Mutational analysis of a nanobody designed against an HNH endonuclease

The starting design was a 122-residue nanobody (VHH), modelled against an HNH endonuclease with its CDR3 loop along the end of the target chain and its CDR2 and framework covering a neighbouring surface. The target sequence may represent only one domain of the enzyme.

Target sequence: MVKTYVKDGIEYTSSNHRMIYNPEFHFKHNKAWTLKDIAYLCGMWESTKKKDISLALGRTEGTCMSKVCGLKKRGEFNRYKRMFKEV

Starting nanobody sequence: QVQLVESGGGLVQAGGSLRLSCAASGRTFSDFTMGWFRQAPGKERDIVAAIHDEDGKGYYADSVKGRFTISRDNAKNTVYLQMNSLKPEDTAVYYCNALYFPLRSGSFGNSWGQGTQVTVSS

In silico complex, binder last:
């Protein structure tokens, strides 16, 4: 059982203070990942807070972490990271 | 390649308001995500707000929700950040960020503006 708390009307996990699924923030929940969003996820992953990536993509932190984990297991993470060019 | 130019920063007393602008130039692109980030001295760069083409709604960091409004003028390729009820804690360099549909190489371009200073005096 995941313990949660509410702050200013928003529900968070007690253990790591991550926002629970909230449609006002996570507008791409259960939608297919686009190539643009995967490139953003991988390119920003190592330089940007996970909560900020979560907000920018409209997906929970857990979803973003699971996606990166899957990409790394399949050996795809670095390929997508290289598609993301700092200009 | 898209160039981003921020403007509208400055010095303002606590409780005041500022409006930041981020003009995108260079090319018309079919799909991009734009947002505002900020960085205070000695701190990491944090997201402030993002706007998405799919629903046109602004999404905000908890610390600014209810006080800041992001909006977009597609005809001008410009994103705005209206900042109300400013607090000393909002003092930072504010950066515009954009991720664009592919560069000539087939990669996605990620651009940052040079930043605009916002200073909120107590």
């Amino acid at each position: 059982m995941v313990k949660t708390y509410v702050k200013d009307g928003i529900e968070y996990t007690s253990s790591n203070h991550r926002m629970i699924y909230n449609p006002e923030f996570h507008f791409k929940h259960n939608k297919a990942w686009t190539l643009k969003d995967i490139a953003y996820l991988c390119g920003m992953w190592e330089s940007t807070k996970k909560k900020d990536i979560s907000l920018a993509l409209g997906r929970t932190e857990g979803t973003c972490m699971s996606k990166v984990c899957g990409l790394k297991k399949r050996g795809e993470f670095n390929r997508y990271k290289r598609m993301f060019k700092e200009v | 390649q898209v160039q981003l130019v921020e403007s509208g920063g400055g010095l303002v007393q606590a409780g005041g308001s500022l409006r930041l602008s981020c003009a995108a130039s260079g090319r018309t692109f079919s799909d991009f995500t734009m947002g505002w980030f900020r960085q205070a001295p000695g701190k990491e760069r944090d997201i402030v707000a993002a706007i998405h083409d799919e629903d046109g709604k602004g999404y905000y960091a908890d610390s600014v929700k209810g006080r800041f409004t992001i909006s977009r003028d597609n005809a001008k390729n410009t994103v705005y950040l209206q900042m109300n009820s400013l607090k000393p804690e909002d003092t930072a360099v504010y950066y515009c960020n954009a991720l664009y549909f592919p560069l000539r190489s087939g990669s996605f371009g990620n651009s940052w503006g040079q930043g605009t200073q916002v200073t909120v005096s107590s």

All structures were computed, and every change in binding reflects a prediction of how well the interface forms, not a measurement. Residues are numbered sequentially along each chain, not by an antibody scheme. Mutations were always in the nanobody, and each round was compared with the parent, the best design up to that point.

In the starting model, Phe108 and Asn110 of CDR3 formed backbone hydrogen bonds with target Met83, Lys85 and Val87. Binder Leu99 and the Phe108 side chain rested against the target helix bearing Lys36. In CDR2, His52 and Tyr59 met target Phe27. Framework Ile47 lay against target Asp52, Leu55 and Ala56, and framework Asp46 formed a salt bridge with target Lys49.

In round 1, given L99Q, predicted binding dropped sharply. Leu99 of CDR3 had been lodged against target Lys36, Tyr40 and Phe84, but the glutamine variant could not be placed reliably on the target. A flexible amide probably suited this largely aromatic patch poorly, since burying it costs hydration that must be repaid with hydrogen bonds.

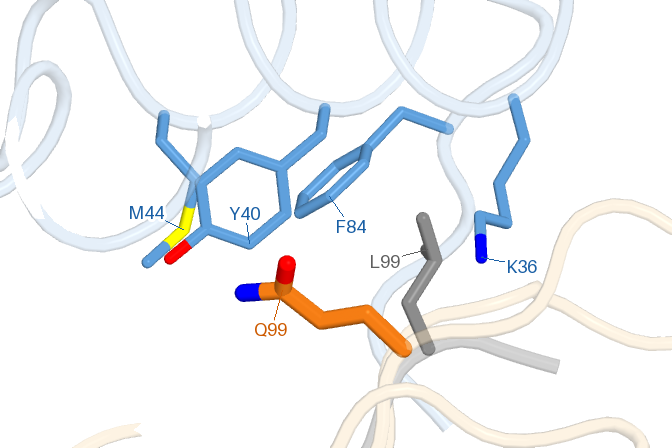
L99Q overlaid on the parent's pose near target Lys36, Tyr40, Met44 and Phe84, with the old side chain in gray, the new one in orange and target residues in blue. Only one of the repeated predictions is pictured each time, with dashes for its possible hydrogen bonds; some don't hold up in repeat predictions, and the text doesn't count them.

Round 2 introduced D55I, which probably made a worse binder. Asp55 of CDR2 had only grazed target Phe27, whereas isoleucine settled against the ring, and binder Gln1 lost contact with target Val87. The added hydrophobic contact looked favourable, so the local changes did not explain the decline.

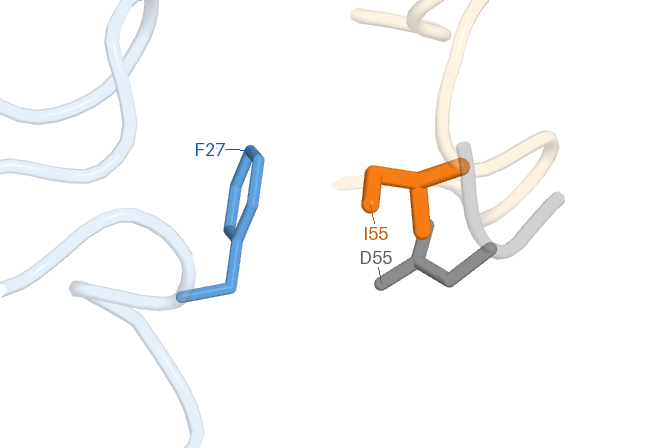
D55I beside target Phe27.

In round 3, the predicted effect of S107Y/F108S on affinity was strongly detrimental. In CDR3, Ser107 had lain against target Met83 and Lys85, and Phe108 against Leu35, Lys36, Ala39 and Met83. No dependable binding mode emerged for the variant. Removing the phenyl ring could have left a hydrophobic gap, and tyrosine could have crowded the adjacent position, but these effects were not separable.

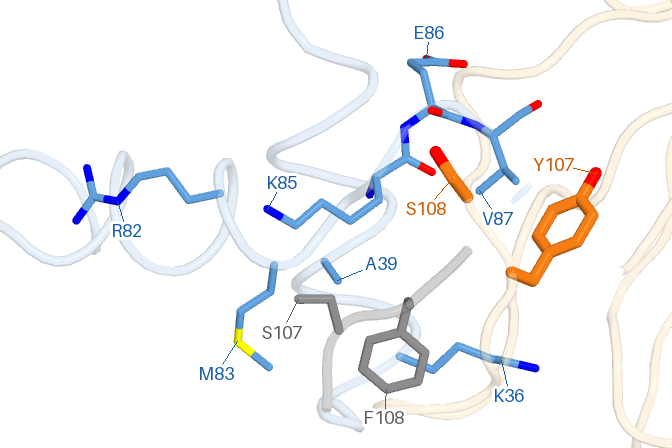
S107Y/F108S overlaid on the parent's pose near target Lys36, Ala39, Met83 and Lys85.

With L103R/N110S in round 4, computed affinity was greatly diminished relative to the parent. Leu103 of CDR3 had touched target Lys85. Asn110 had rested on target Phe84 and hydrogen-bonded to Glu86, in addition to its backbone pairing. The variant's placement was uncertain. Arginine may have been repelled by Lys85, or the shorter serine may have failed to replace the asparagine contacts.

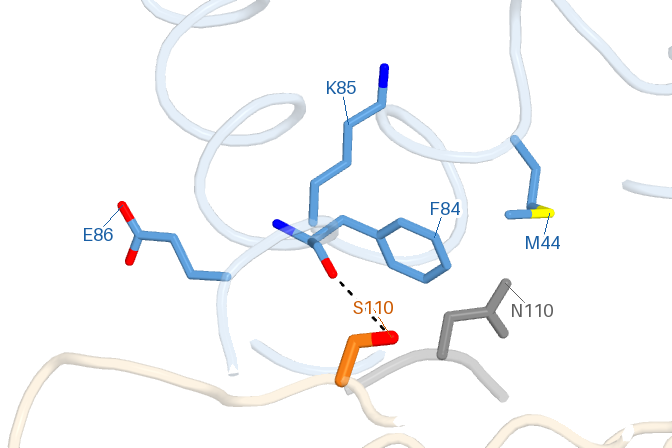
N110S with target Met44, Phe84, Lys85 and Glu86.

In round 5, predicted binding fell steeply with F108Q, and no trustworthy complex was obtained. This single mutation isolated the importance of Phe108. Glutamine has the same backbone groups with which to bond to target Met83 and Lys85, so the likely cause was replacement of the ring that covered target Leu35, Ala39 and the aliphatic part of Lys36.

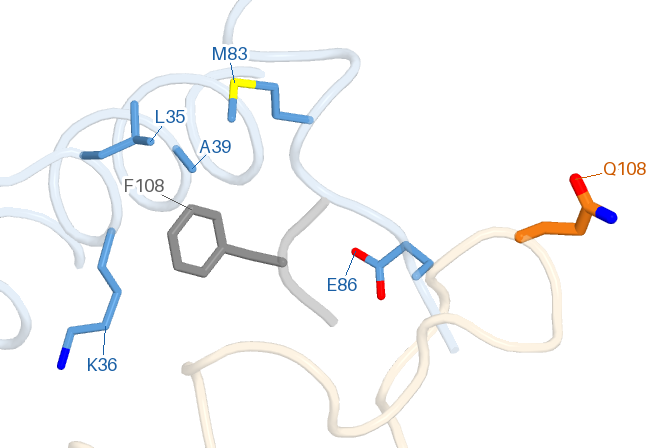
F108Q overlaid on the parent's pose near target Leu35, Lys36, Ala39 and Met83.

The round 6 variant, D55S/F108S, was probably a far worse binder. It too lacked a well-defined position on the target. Binder Asp55 had made only marginal contact with target Phe27, so loss of the Phe108 ring was the more plausible cause, in keeping with round 5. A contribution from D55S could not be excluded.

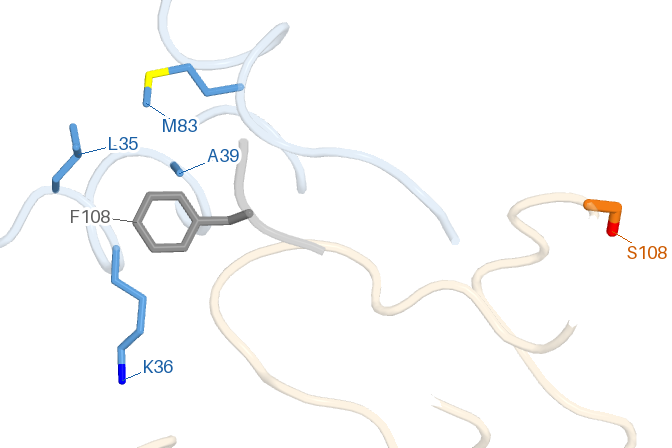
F108S overlaid on the parent's pose near target Leu35, Lys36, Ala39 and Met83.

For Y59H in round 7, no appreciable effect on affinity was expected. Tyr59 of CDR2 had leaned on target Glu24 and Phe27. Histidine kept the Phe27 contact and hydrogen-bonded to the Glu24 backbone. Elsewhere, binder Tyr100 reached target Lys36 and Asp37, while binder Thr33 and Leu99 let go of Lys36. These exchanges apparently balanced, and the starting design remained the parent.

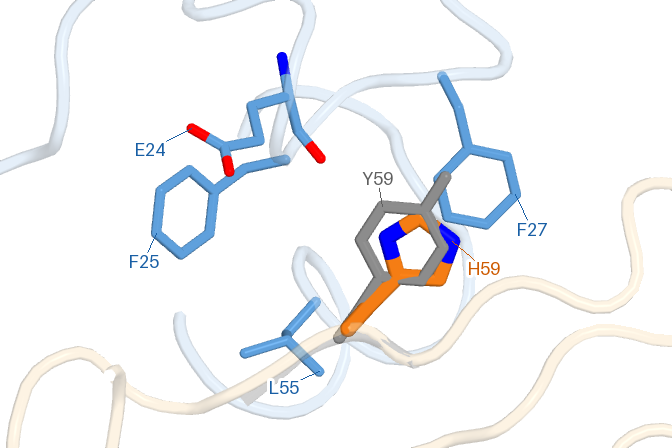
Y59H with target Glu24, Phe25, Phe27 and Leu55.

In round 8, L103K/S107A left predicted affinity far below that of the parent. Both CDR3 residues had contacted target Lys85, with Ser107 also touching Met83, and the variant could not be positioned with confidence. As in round 4, a positive charge had been introduced near Lys85, which suggested repulsion. Each of these variants carried a second mutation, however, so that explanation remained tentative.

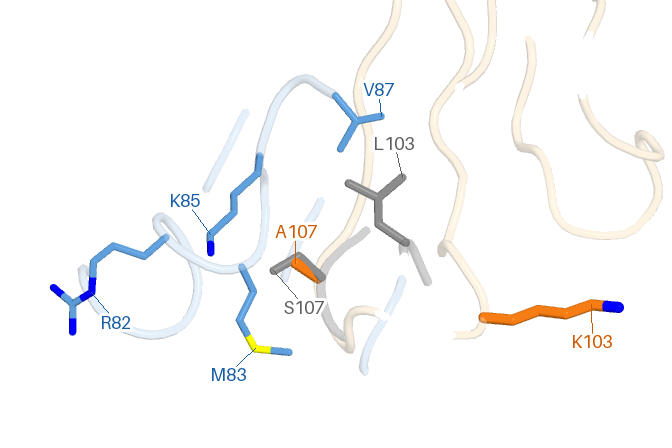
L103K/S107A with target Arg82, Met83, Lys85 and Val87.

In round 9, given S107D, predicted binding rose. Aspartate lay against target Met83 and Lys85 just as serine had. Binder Tyr100 gained contact with target Lys36 and Tyr40, Leu99 traded Lys36 for Ala56, and Thr33 lost its hydrogen bond to Lys36. A negative charge plausibly suited the neighbourhood of target Arg82 and Lys85, but this model showed no salt bridge from Asp107, and the contacts gave no clear reason for the gain. S107D was carried forward.

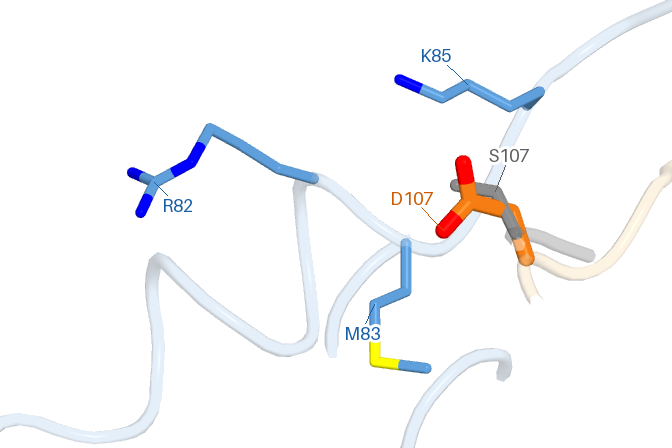
S107D with target Arg82, Met83 and Lys85.

Round 10 introduced L99Y, which probably made a better binder. In the parent, Leu99 touched target Tyr40 and Ala56. Tyrosine lay against Lys36, Tyr40 and Phe84 and hydrogen-bonded to the backbone of Lys36 and Tyr40. It appeared to combine a broad ring for the nonpolar surface with a polar tip able to reach the helix backbone, a combination that neither leucine nor glutamine offered.

Binder Tyr100 withdrew from target Lys36 and Tyr40 in this model. Binder Asp107 now formed a salt bridge with target Lys85, and the hydrogen bonds from binder Thr33 to Lys36 and from Asn110 to Glu86 returned. The new parent was L99Y/S107D.

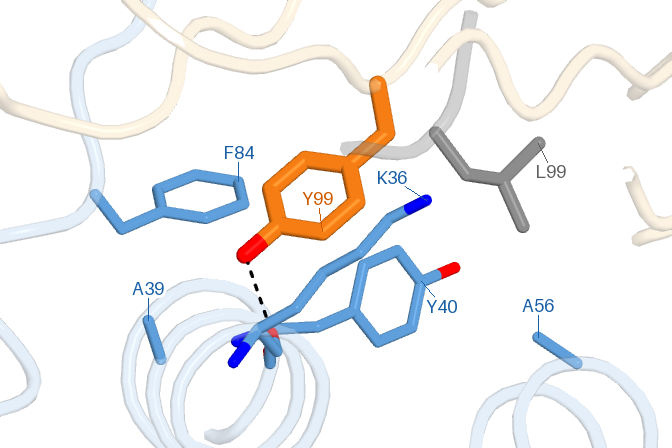
L99Y with target Lys36, Ala39, Tyr40, Ala56 and Phe84.

In round 11, the computed effect of H52L on affinity was severely detrimental. His52 of CDR2 had contacted target Phe27 and Ala56 and hydrogen-bonded to the Ala56 backbone. Leucine retained only the Phe27 contact. The site therefore seemed to need the flat shape or the polar nitrogens of the imidazole ring, for which hydrophobic bulk was no substitute.

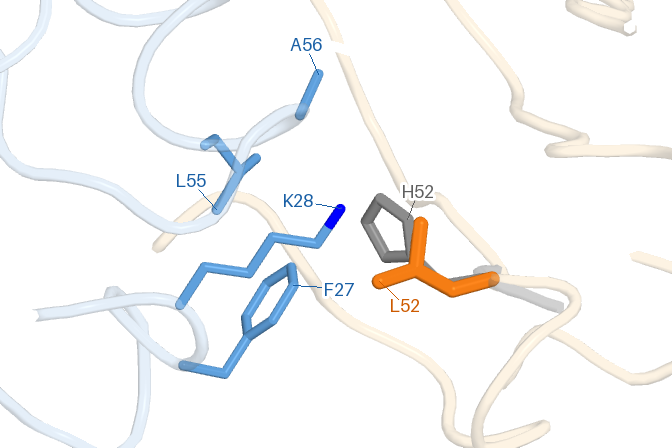
H52L with target Phe27, Lys28, Leu55 and Ala56.

With L103Y in round 12, the parent's predicted affinity was retained. Tyrosine touched target Lys85 and Val87, as leucine did in the parent. This CDR3 position apparently accepted either large uncharged side chain without benefiting from the ring, and Leu103 was kept.

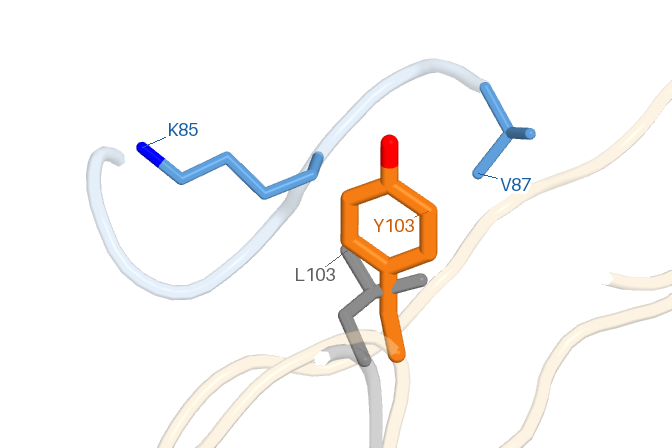
L103Y with target Lys85 and Val87.

In round 13, predicted binding stayed about level with the reversion D107S. Serine preserved the contacts with target Met83 and Lys85 but gave up the salt bridge to Lys85. The advantage of aspartate in round 9 was thus not evident once binder Tyr99 was present. The charge pair may have contributed little, as is common for salt bridges near solvent. Asp107 stayed in the parent.

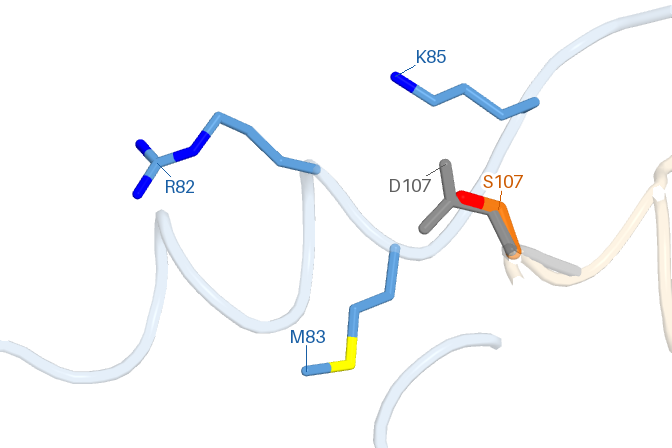
D107S with target Arg82, Met83 and Lys85.

The round 14 variant, F108N, was probably a worse binder. Asparagine hydrogen-bonded to the backbone of target Met83 and touched Lys85, but it vacated the surface of Leu35, Lys36 and Ala39, and the original backbone pairing at this position was lost. Binder Leu103 and Asp107 also lost contacts with the target strand region. Binder Phe101 moved onto the vacated surface, which suggested again that this patch favoured a nonpolar ring. That substitution, together with the improved parent, may explain why the loss was milder than with F108Q.

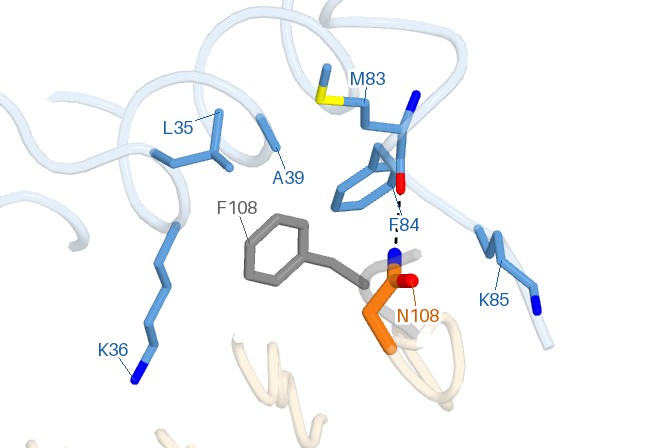
F108N with target Leu35, Lys36, Ala39, Met83, Phe84 and Lys85.

In round 15, the expected effect of Y99V on affinity was detrimental. Valine still touched target Tyr40 and Phe84, but it lost the Lys36 contact and could not make the hydrogen bonds to the helix backbone. Binder Thr33 and Tyr59 picked up contacts, while salt bridges from binder Glu54 to target Lys28 and from binder Lys65 to target Glu24 disappeared. A small hydrophobic residue apparently did only part of the work of tyrosine.

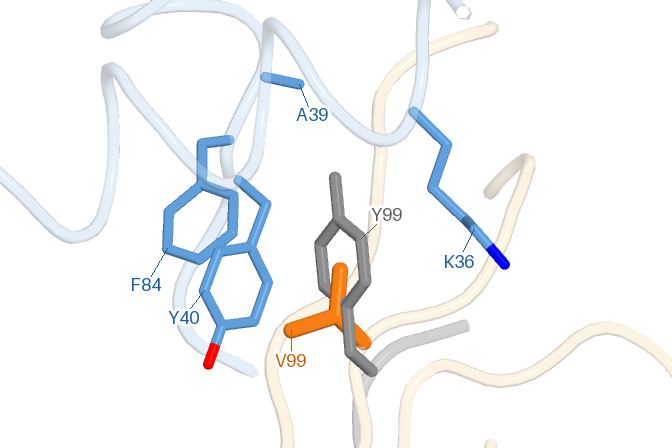
Y99V with target Lys36, Ala39, Tyr40 and Phe84.

With Y59V/F101G in round 16, predicted affinity improved over the parent. Tyr59 of CDR2 had rested on target Phe27, whereas valine contacted both Phe27 and Leu55. Phe101 of CDR3 had made no consistent contact with the target, and glycine only brushed Lys36. Binder Thr33, His52 and Leu103 lost contacts with target Lys36, Ala56 and Lys85, respectively. Valine may have fitted the hydrophobic surface more closely, or glycine may have eased the conformation of CDR3, but neither was tested alone. Both mutations were kept.

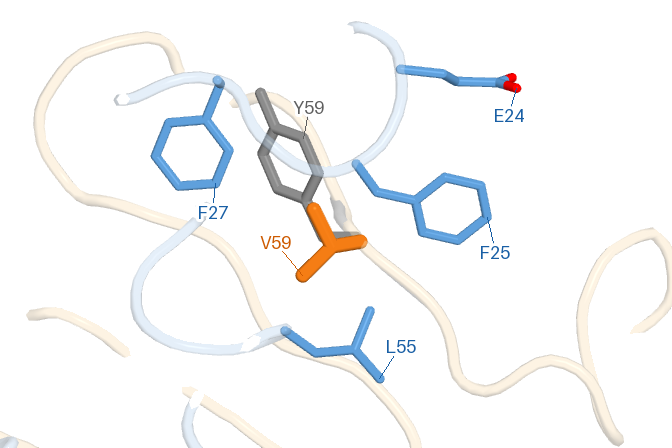
Y59V with target Glu24, Phe25, Phe27 and Leu55.

The best design overall was Y59V/L99Y/F101G/S107D. It was predicted to bind far better than the starting nanobody, and its interface was modelled with confidence.

Final nanobody sequence: QVQLVESGGGLVQAGGSLRLSCAASGRTFSDFTMGWFRQAPGKERDIVAAIHDEDGKGVYADSVKGRFTISRDNAKNTVYLQMNSLKPEDTAVYYCNAYYGPLRSGDFGNSWGQGTQVTVSS

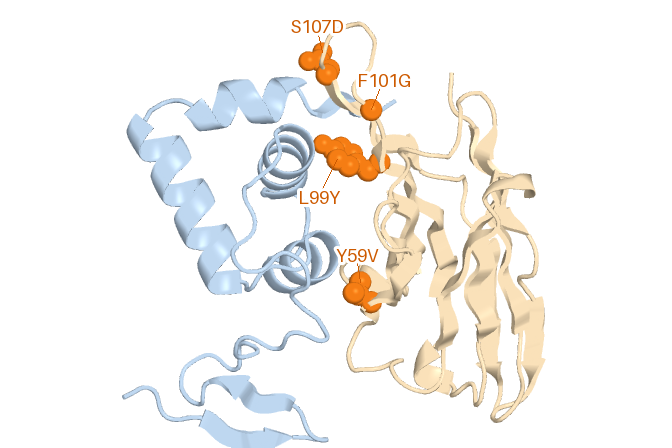
The whole final complex, with the target in pale blue, the nanobody in pale orange and side chains that differ from the start as orange spheres.

Taken together, the predictions favoured an interface carried by two aromatic CDR3 residues: Tyr99 against target Lys36, Tyr40 and Phe84, with its hydroxyl able to reach the helix backbone, and Phe108 over target Leu35, Lys36 and Ala39. Binder Phe108 and Asn110 also maintained backbone pairing with the target from Met83 to Val87. In CDR2, histidine was preferred to leucine at position 52 beside target Phe27, and valine at position 59 was favoured in combination with Gly101. Position 107 accepted aspartate or serine, with aspartate at least as good, and position 103 accepted leucine or tyrosine. The framework contacts of Asp46 and Ile47 persisted but were not tested.

The predictions argued against glutamine or valine at position 99, polar replacements for Phe108, leucine at position 52 and isoleucine at position 55. Less certainly, they also argued against a positive charge at position 103, next to target Lys85.